Changing an antibody against a GCN5-related N-acetyltransferase

Target, the GCN5-related N-acetyltransferase of Methyloversatilis universalis: MPPQPLHIRPAIADDAADITRLVNTAYRPQAGEEGWTHESALIRGARTDPAAVAALIASSGDHAVLLTGLLDDALVACVRIEADADGAHIGMLAVTPARQTGGLGRQMLQAAEDWARTRFGATVALLTVIGERTELKAFYLRRGYRDCGRRLPYPADGRSGQPLRGTLDLHLLEKDLAERA

Starting antibody, numbered sequentially along its heavy and light chains: VH: EVQLVESGAEVKKPGASVKVSCKASGYTFTDYTMHWVRQAPGQRLEWMGWIKPYSGRTKYSQKFQDRVTITRDTSASTAYMELSSLRSEDTAIYYCARKEYFPSPNFFLPYSSTMAYWGQGTLVTVSS VL: QSALTQPASVSGSPGQSITISCTGTSSDKVSINKVSWFQQHPGKAPKLMLYDVSNRPSGVSSRFSGSKSGNTASLTISGLQAEDEADYYCSSVGSGTTKVFGGGTKLTVL

Predicted starting complex, target first:
Amino acid sequence: MPPQPLHIRPAIADDAADITRLVNTAYRPQAGEEGWTHESALIRGARTDPAAVAALIASSGDHAVLLTGLLDDALVACVRIEADADGAHIGMLAVTPARQTGGLGRQMLQAAEDWARTRFGATVALLTVIGERTELKAFYLRRGYRDCGRRLPYPADGRSGQPLRGTLDLHLLEKDLAERA
Amino acid sequence: EVQLVESGAEVKKPGASVKVSCKASGYTFTDYTMHWVRQAPGQRLEWMGWIKPYSGRTKYSQKFQDRVTITRDTSASTAYMELSSLRSEDTAIYYCARKEYFPSPNFFLPYSSTMAYWGQGTLVTVSS
Amino acid sequence: QSALTQPASVSGSPGQSITISCTGTSSDKVSINKVSWFQQHPGKAPKLMLYDVSNRPSGVSSRFSGSKSGNTASLTISGLQAEDEADYYCSSVGSGTTKVFGGGTKLTVL
Repeated sequence: MPPQPLHIRPAIADDAADITRLVNTAYRPQAGEEGWTHESALIRGARTDPAAVAALIASSGDHAVLLTGLLDDALVACVRIEADADGAHIGMLAVTPARQTGGLGRQMLQAAEDWARTRFGATVALLTVIGERTELKAFYLRRGYRDCGRRLPYPADGRSGQPLRGTLDLHLLEKDLAERA
Repeated sequence: EVQLVESGAEVKKPGASVKVSCKASGYTFTDYTMHWVRQAPGQRLEWMGWIKPYSGRTKYSQKFQDRVTITRDTSASTAYMELSSLRSEDTAIYYCARKEYFPSPNFFLPYSSTMAYWGQGTLVTVSS
Repeated sequence: QSALTQPASVSGSPGQSITISCTGTSSDKVSINKVSWFQQHPGKAPKLMLYDVSNRPSGVSSRFSGSKSGNTASLTISGLQAEDEADYYCSSVGSGTTKVFGGGTKLTVL
């Protein structure tokens, strides 16, 4: 069967609870619900909360957007883009675990890169990945990202969960965006 | 520690070009974006552009994009800013500045970045 | 016109608190959530004092604090000291993923 078309739009305020559930399920699922993007072996606790997501949606504009992906009006994916002078930072890429084998992650990443290039005028996309998540890093490398050598500590403040090991490193990756825009 | 040492002061005539160098030490040069910022006497700081030394990719301020070229030599850990078709209003101190990444309470990104390390500045005087 | 507007000068006496404002304009679409503050003494390069509105890098005194309200970020210096006399610049991201600076504020310690 051909895949159903993914409908991508900016998040609205009413999406906050659904996006929160999506992100937490994708990154910190209960046992037995894991997709390939989860972090439960590395980090304890929720990835985000509804007030934080609502604040992200409210801060959207010429420098930031939270994109949602919908199938049959069901929210199944999201990604956040935030631009600064260095380029566009991409994060919170999440796909519901039940649908993570259908290429939705690649589609959402492409949509984020297109938005960054065409709407924000960015020439570089930037993202981080926990270094121990080698399969996720490989996914980004296959999408044209390069490891730029930067390593950042995962935050110790608990706002995105608590690392189960002492320290986790974030690997900074970057990609030159196409100049067709 | 991290040090950015810029080339010495320059005196130029209108219409000439100037190339300022910024030698980096104390870190892996290719890992960090380098910015160029200028400051005319008594005036605000003006962002001119950046280079990502790993790839050589640049971005320029719209004001300067027709006259500025930012380059680097990775083997020398040095960034360069060249400004052409100089005018008297280009008289300014030219700074290189390196990005740093800081922990951030922003739950979307666990880091923030801004220009944390600055060169000592290079005075360029444009006079006839 | 700067995309970030600062008062030209402020003054205070030793021991007092002072506040410097940095207001974005809607026409330049500046992000007030990403404001950094820089201190610049005469003849010296700028020094980073705050990032992301209110965060202090290591080595910056807790007398320096930041806040925001609406489209205005503020730098507050408490317990004002003679060495705080300097120019202060705010900075953020502007249209087309550019870096913008405010016009600067001269702080005089009386």

All structures and binding effects here are computed predictions that no experiment has checked.

Problem, round 1. Light T97 rests against target F120 and A122. How does light T97N compare with the baseline, the best design so far?

Solution. The predicted effect is neutral, and the change is dropped. Asparagine hydrogen-bonds to target H63 and the F120 backbone and touches A83, perhaps only offsetting the lost packing.

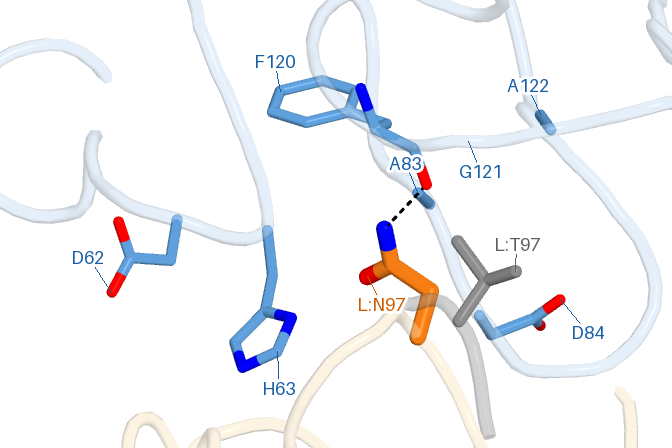
Light T97N near target H63, A83, F120 and A122, with the old side chain gray, the new one orange and the target blue. Dashes in these pictures mark polar contacts in a single prediction; a bond that most other predictions lack is treated as absent in the text.

Problem, round 2. Heavy Y101 lies against target R150, L152 and L172, while heavy Y111 hydrogen-bonds to H89 and touches T128 and L152. Heavy T30 has no steady contact, and light G94 grazes target H63. What follows from heavy T30F, Y101L and Y111L with light G94W?

Solution. The set is expected to reduce affinity and is discarded. Heavy L101 retains only target L172, and heavy L111 only H89. The new aromatic rings find little to touch. Reduced packing may be responsible, but no single change can be blamed.

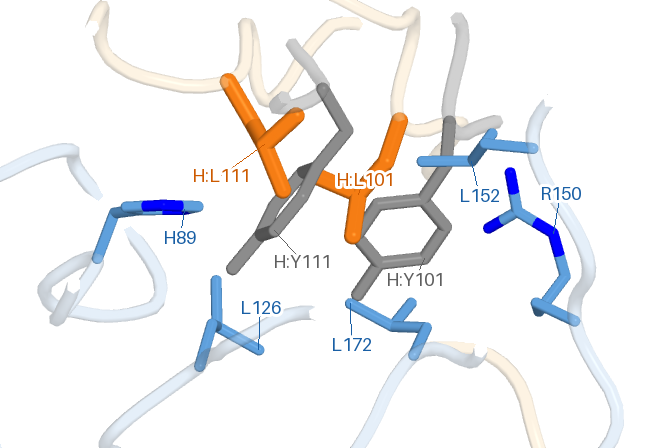
Heavy Y111L and Y101L near target H89, R150, L152 and L172, with the old binder overlaid on the new pose.

Problem, round 3. Light K99 sits against target A85. What does reversing its charge with light K99E do?

Solution. The predicted effect is positive, and the change enters the baseline. Glutamate only brushes target A85, and heavy K99 and light K29 each lose a salt bridge, so the contacts do not explain the gain.

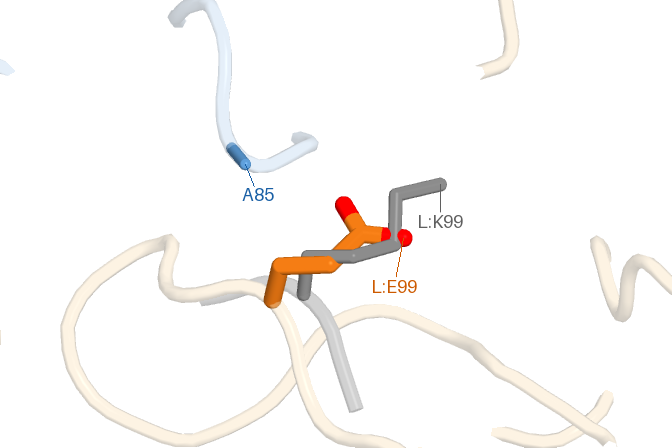
Light K99E beside target A85.

Problem, round 4. Heavy Y54 touches target R146, and heavy P105 and F107 make backbone hydrogen bonds to R159 and R47, respectively. Heavy F107 also meets target A52, while heavy Y111 contacts H89, T128, L152 and L172. How do heavy Y54W, P105S, F107N and Y111L fare?

Solution. Predicted affinity holds level, and the baseline stays. Heavy W54 adds a hydrogen bond to target E174, while heavy L111 loses H89 but keeps its other partners. Both backbone bonds survive, which suggests that they tolerate different side chains.

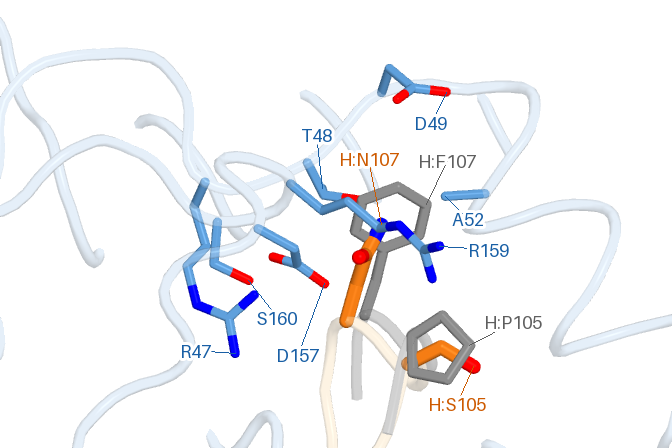
Heavy F107N and P105S near target R47, A52, R159 and S160.

Problem, round 5. Heavy Y32 and Y101 both touch target R150, the latter also hydrogen-bonding to it and contacting L152 and L172. Heavy S113 grazes target D84 and D86, and light S31 meets H63. What comes of heavy Y32S, Y101R and S113E with light S31L?

Solution. No clear shift in affinity is predicted, so none is kept. Heavy S32 and light L31 lack steady contacts, and heavy R101 touches only target L152. Heavy E113 forms a salt bridge with target R150, possibly compensating, but sits near the like-charged D86.

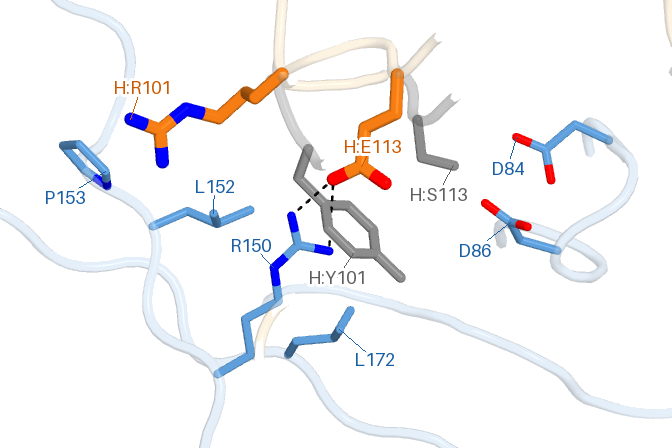
Heavy Y101R and S113E near target D84, D86, R150 and L152.

Problem, round 6. Heavy K52 touches target V124 and forms a salt bridge with E174. Heavy Y101 still contacts target R150, L152 and L172. What happens with heavy K52I and Y101E?

Solution. The predicted effect is strongly negative, and both are rejected. Heavy E101 pairs with target R150 but loses L172, and uncharged heavy I52 scarcely reaches V124 or E174. Losing the bridge to E174 is a plausible cause, though the changes are not separated.

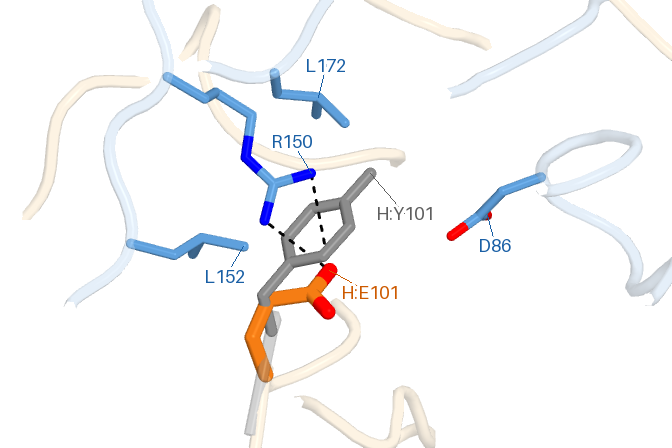
Heavy Y101E near target D86, R150, L152 and L172.

Problem, round 7. Heavy K52 has the same partners, and light T97 now rests on target A83 and D84. How does heavy K52R with light T97N compare?

Solution. This pair is expected to enhance affinity and joins the baseline. Arginine preserves the packing on target V124 and the bridge to E174. Asparagine hydrogen-bonds to target H63 and the backbone of A85 and F120. Its neutral result in round 1 hints that arginine contributes, but that was on a different baseline.

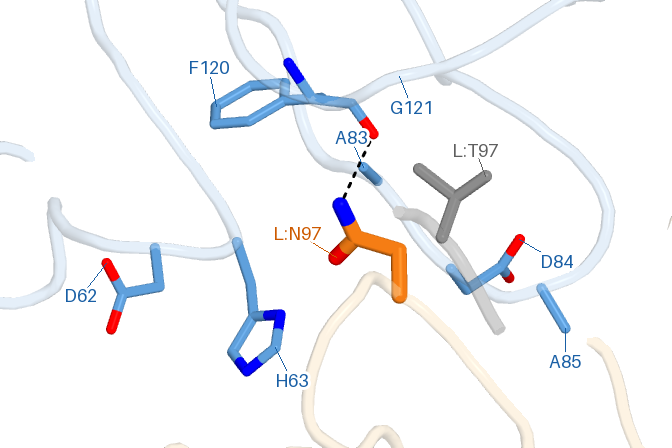
Light T97N near target H63, A83, D84, A85 and F120.

Problem, round 8. Heavy Y101 contacts target R150, L152 and L172, and heavy P103 touches P153. Heavy S113 grazes target D84 and D86, as light N33 does S59. What do heavy Y101S, P103F and S113V with light N33K do?

Solution. They are expected to reduce affinity sharply and are abandoned. The complex cannot be modeled reliably, so there are no new contacts to interpret. Replacing a proline could disturb the long heavy-chain loop, but that is conjecture.

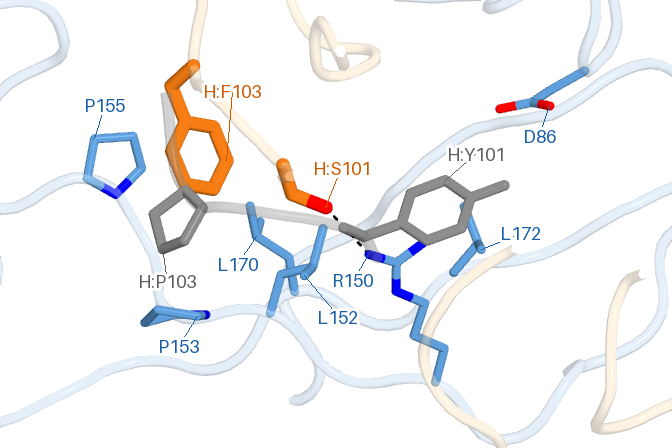
Heavy Y101S and P103F near target R150, L152, P153 and L172.

Problem, round 9. Heavy R57 touches target T123 and forms a salt bridge with D176, and heavy K99 forms one with D86. Heavy D31 grazes target C148, G149 and R150, and light S31 grazes H63. What results from heavy D31E, R57S and K99A with light S31D?

Solution. The predicted effect is positive, and all four are carried forward. Heavy E31 settles against target G149 and R150, heavy S57 hydrogen-bonds to D176, and light D31 touches H63 and bonds to it through its own backbone. Heavy A99 has no steady contact. Closer fit elsewhere may outweigh the lost salt bridges.

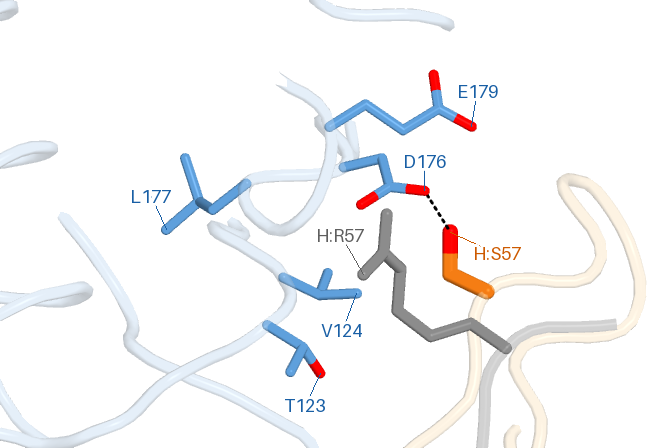
Heavy R57S near target T123, V124 and D176.

Problem, round 10. The backbone of heavy T58 hydrogen-bonds to target T123, and light G96 brushes F120 and G121. How do heavy T58Y and light G96P fare?

Solution. Their predicted effect is negligible, leaving the baseline in place. Tyrosine keeps the backbone bond and adds a hydrogen bond to target R180, while proline lies against H63 and F120. Losses elsewhere, including the bond from heavy P105 to target R159, may cancel these additions.

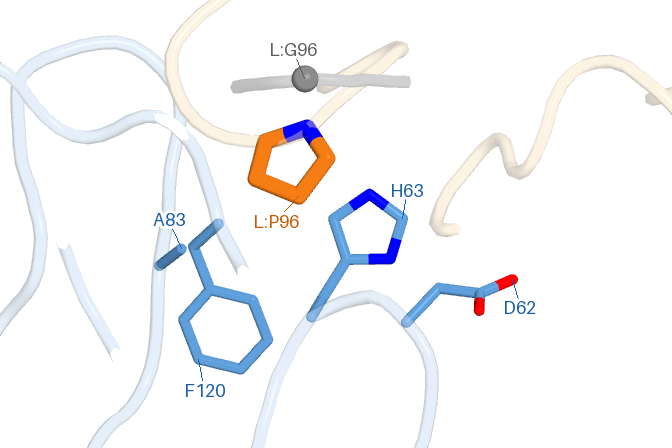
Light G96P near target H63 and F120, with the old binder overlaid on the new pose.

Problem, round 11. Heavy Y101 now hydrogen-bonds to target D86 and lies against R150, L152 and L172. What does heavy Y101N do alone?

Solution. Affinity is expected to stay about the same, and tyrosine is retained. Asparagine hydrogen-bonds to target R150 and still touches L152. The ring thus appears dispensable here, which cautions against blaming earlier setbacks on its loss alone.

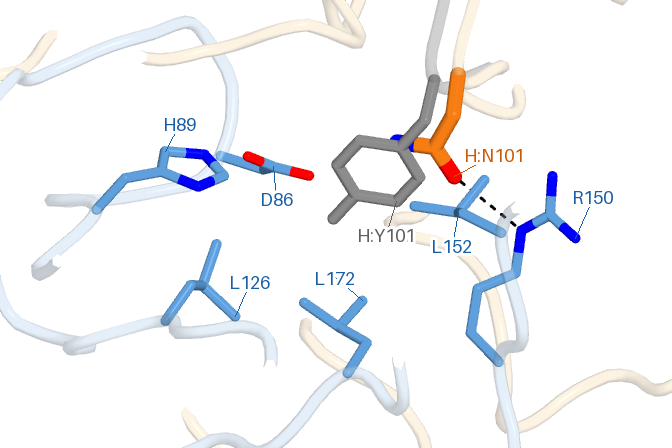
Heavy Y101N near target D86, R150, L152 and L172.

Problem, round 12. Heavy E31 rests against target G149 and R150. What is the effect of heavy E31D?

Solution. The predicted effect is strongly negative, so glutamate stays. Aspartate makes a backbone hydrogen bond to target R150 but loses the packing, and heavy T33, H35 and Y54 lose contacts too. Since the charge is unchanged, glutamate's extra reach probably matters, and it likely contributed in round 9.

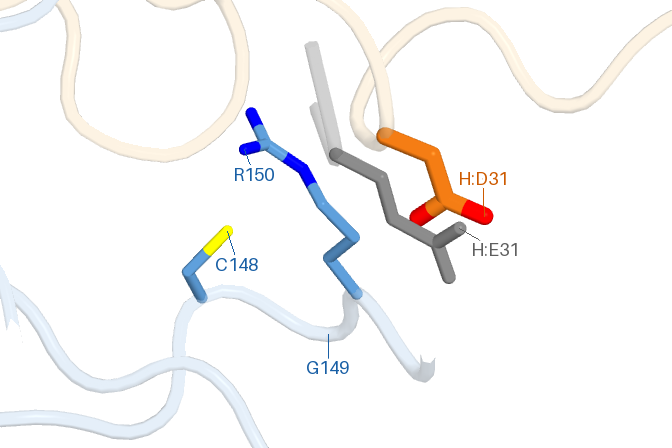
Heavy E31D near target C148, G149 and R150.

Problem, round 13. Heavy Y54 touches target R146, C148 and E174, and heavy T58 bonds to T123 through its backbone. Heavy Y111 covers target L152, P153 and L170, and light V93 meets D84. What follows from heavy Y54K, T58I and Y111D with light V93E?

Solution. A large drop in affinity is predicted, and the set is discarded. No trustworthy binding arrangement emerges. Putting aspartate on a hydrophobic patch and glutamate beside target D84 could both be costly, but neither is tested alone.

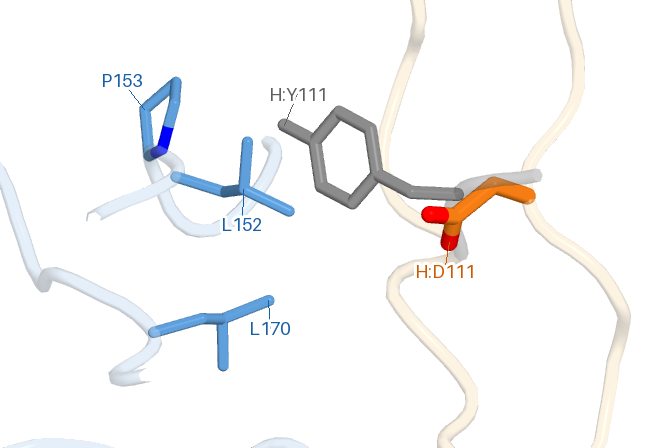
Heavy Y111D near target L152, P153 and L170.

Problem, round 14. Heavy F108 nestles against target L56, R80, G91 and M92. How does heavy F108L compare?

Solution. The predicted effect is neutral, and the baseline stands. Leucine keeps target L56 and M92 and gains a backbone hydrogen bond to R47, suggesting that a smaller hydrophobic side chain suffices.

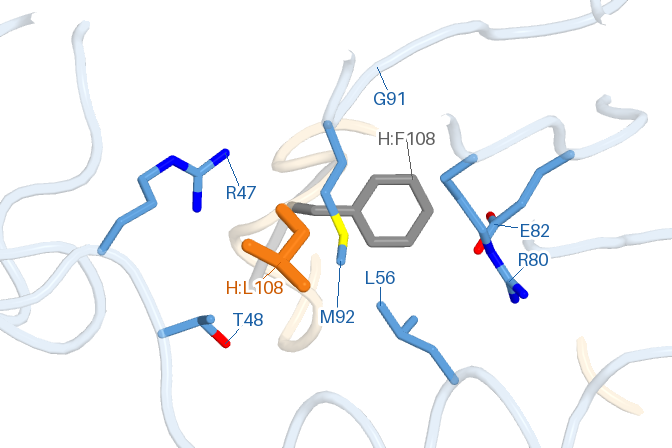
Heavy F108L near target R47, L56, R80, G91 and M92.

The best design comes from round 9 and is expected to bind far better than the start. It carries heavy D31E, K52R, R57S and K99A, and light S31D, T97N and K99E.

Final sequence: VH: EVQLVESGAEVKKPGASVKVSCKASGYTFTEYTMHWVRQAPGQRLEWMGWIRPYSGSTKYSQKFQDRVTITRDTSASTAYMELSSLRSEDTAIYYCARAEYFPSPNFFLPYSSTMAYWGQGTLVTVSS VL: QSALTQPASVSGSPGQSITISCTGTSSDKVDINKVSWFQQHPGKAPKLMLYDVSNRPSGVSSRFSGSKSGNTASLTISGLQAEDEADYYCSSVGSGNTEVFGGGTKLTVL

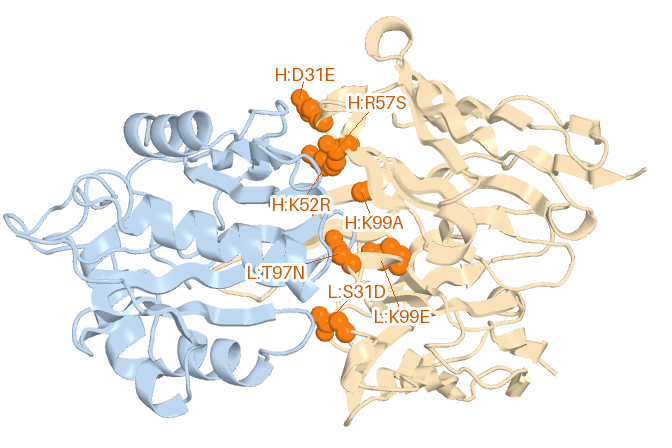
The final complex, with the target pale blue, the binder pale orange and side chains that differ from the start as orange spheres.

The predictions most clearly favor glutamate over aspartate at heavy 31, against target G149 and R150, and glutamate over lysine at light 99, for reasons that remain unclear. With less certainty, they favor a positive side chain at heavy 52, facing target E174, and hydrophobic bulk at heavy 108 and 111, over target L56 and M92 and around L152. Leucine can serve at either, though the evidence at heavy 111 is mixed. Heavy 101 accepts tyrosine or asparagine, and heavy 105 and 107 anchor the loop through their backbones.

Serine at heavy 57, alanine at heavy 99, aspartate at light 31 and asparagine at light 97 are favored only in combinations. The predictions argue against shortening heavy E31 and, more tentatively, against removing the charge at heavy 52, replacing heavy P103, or placing acids at heavy 111 or light 93.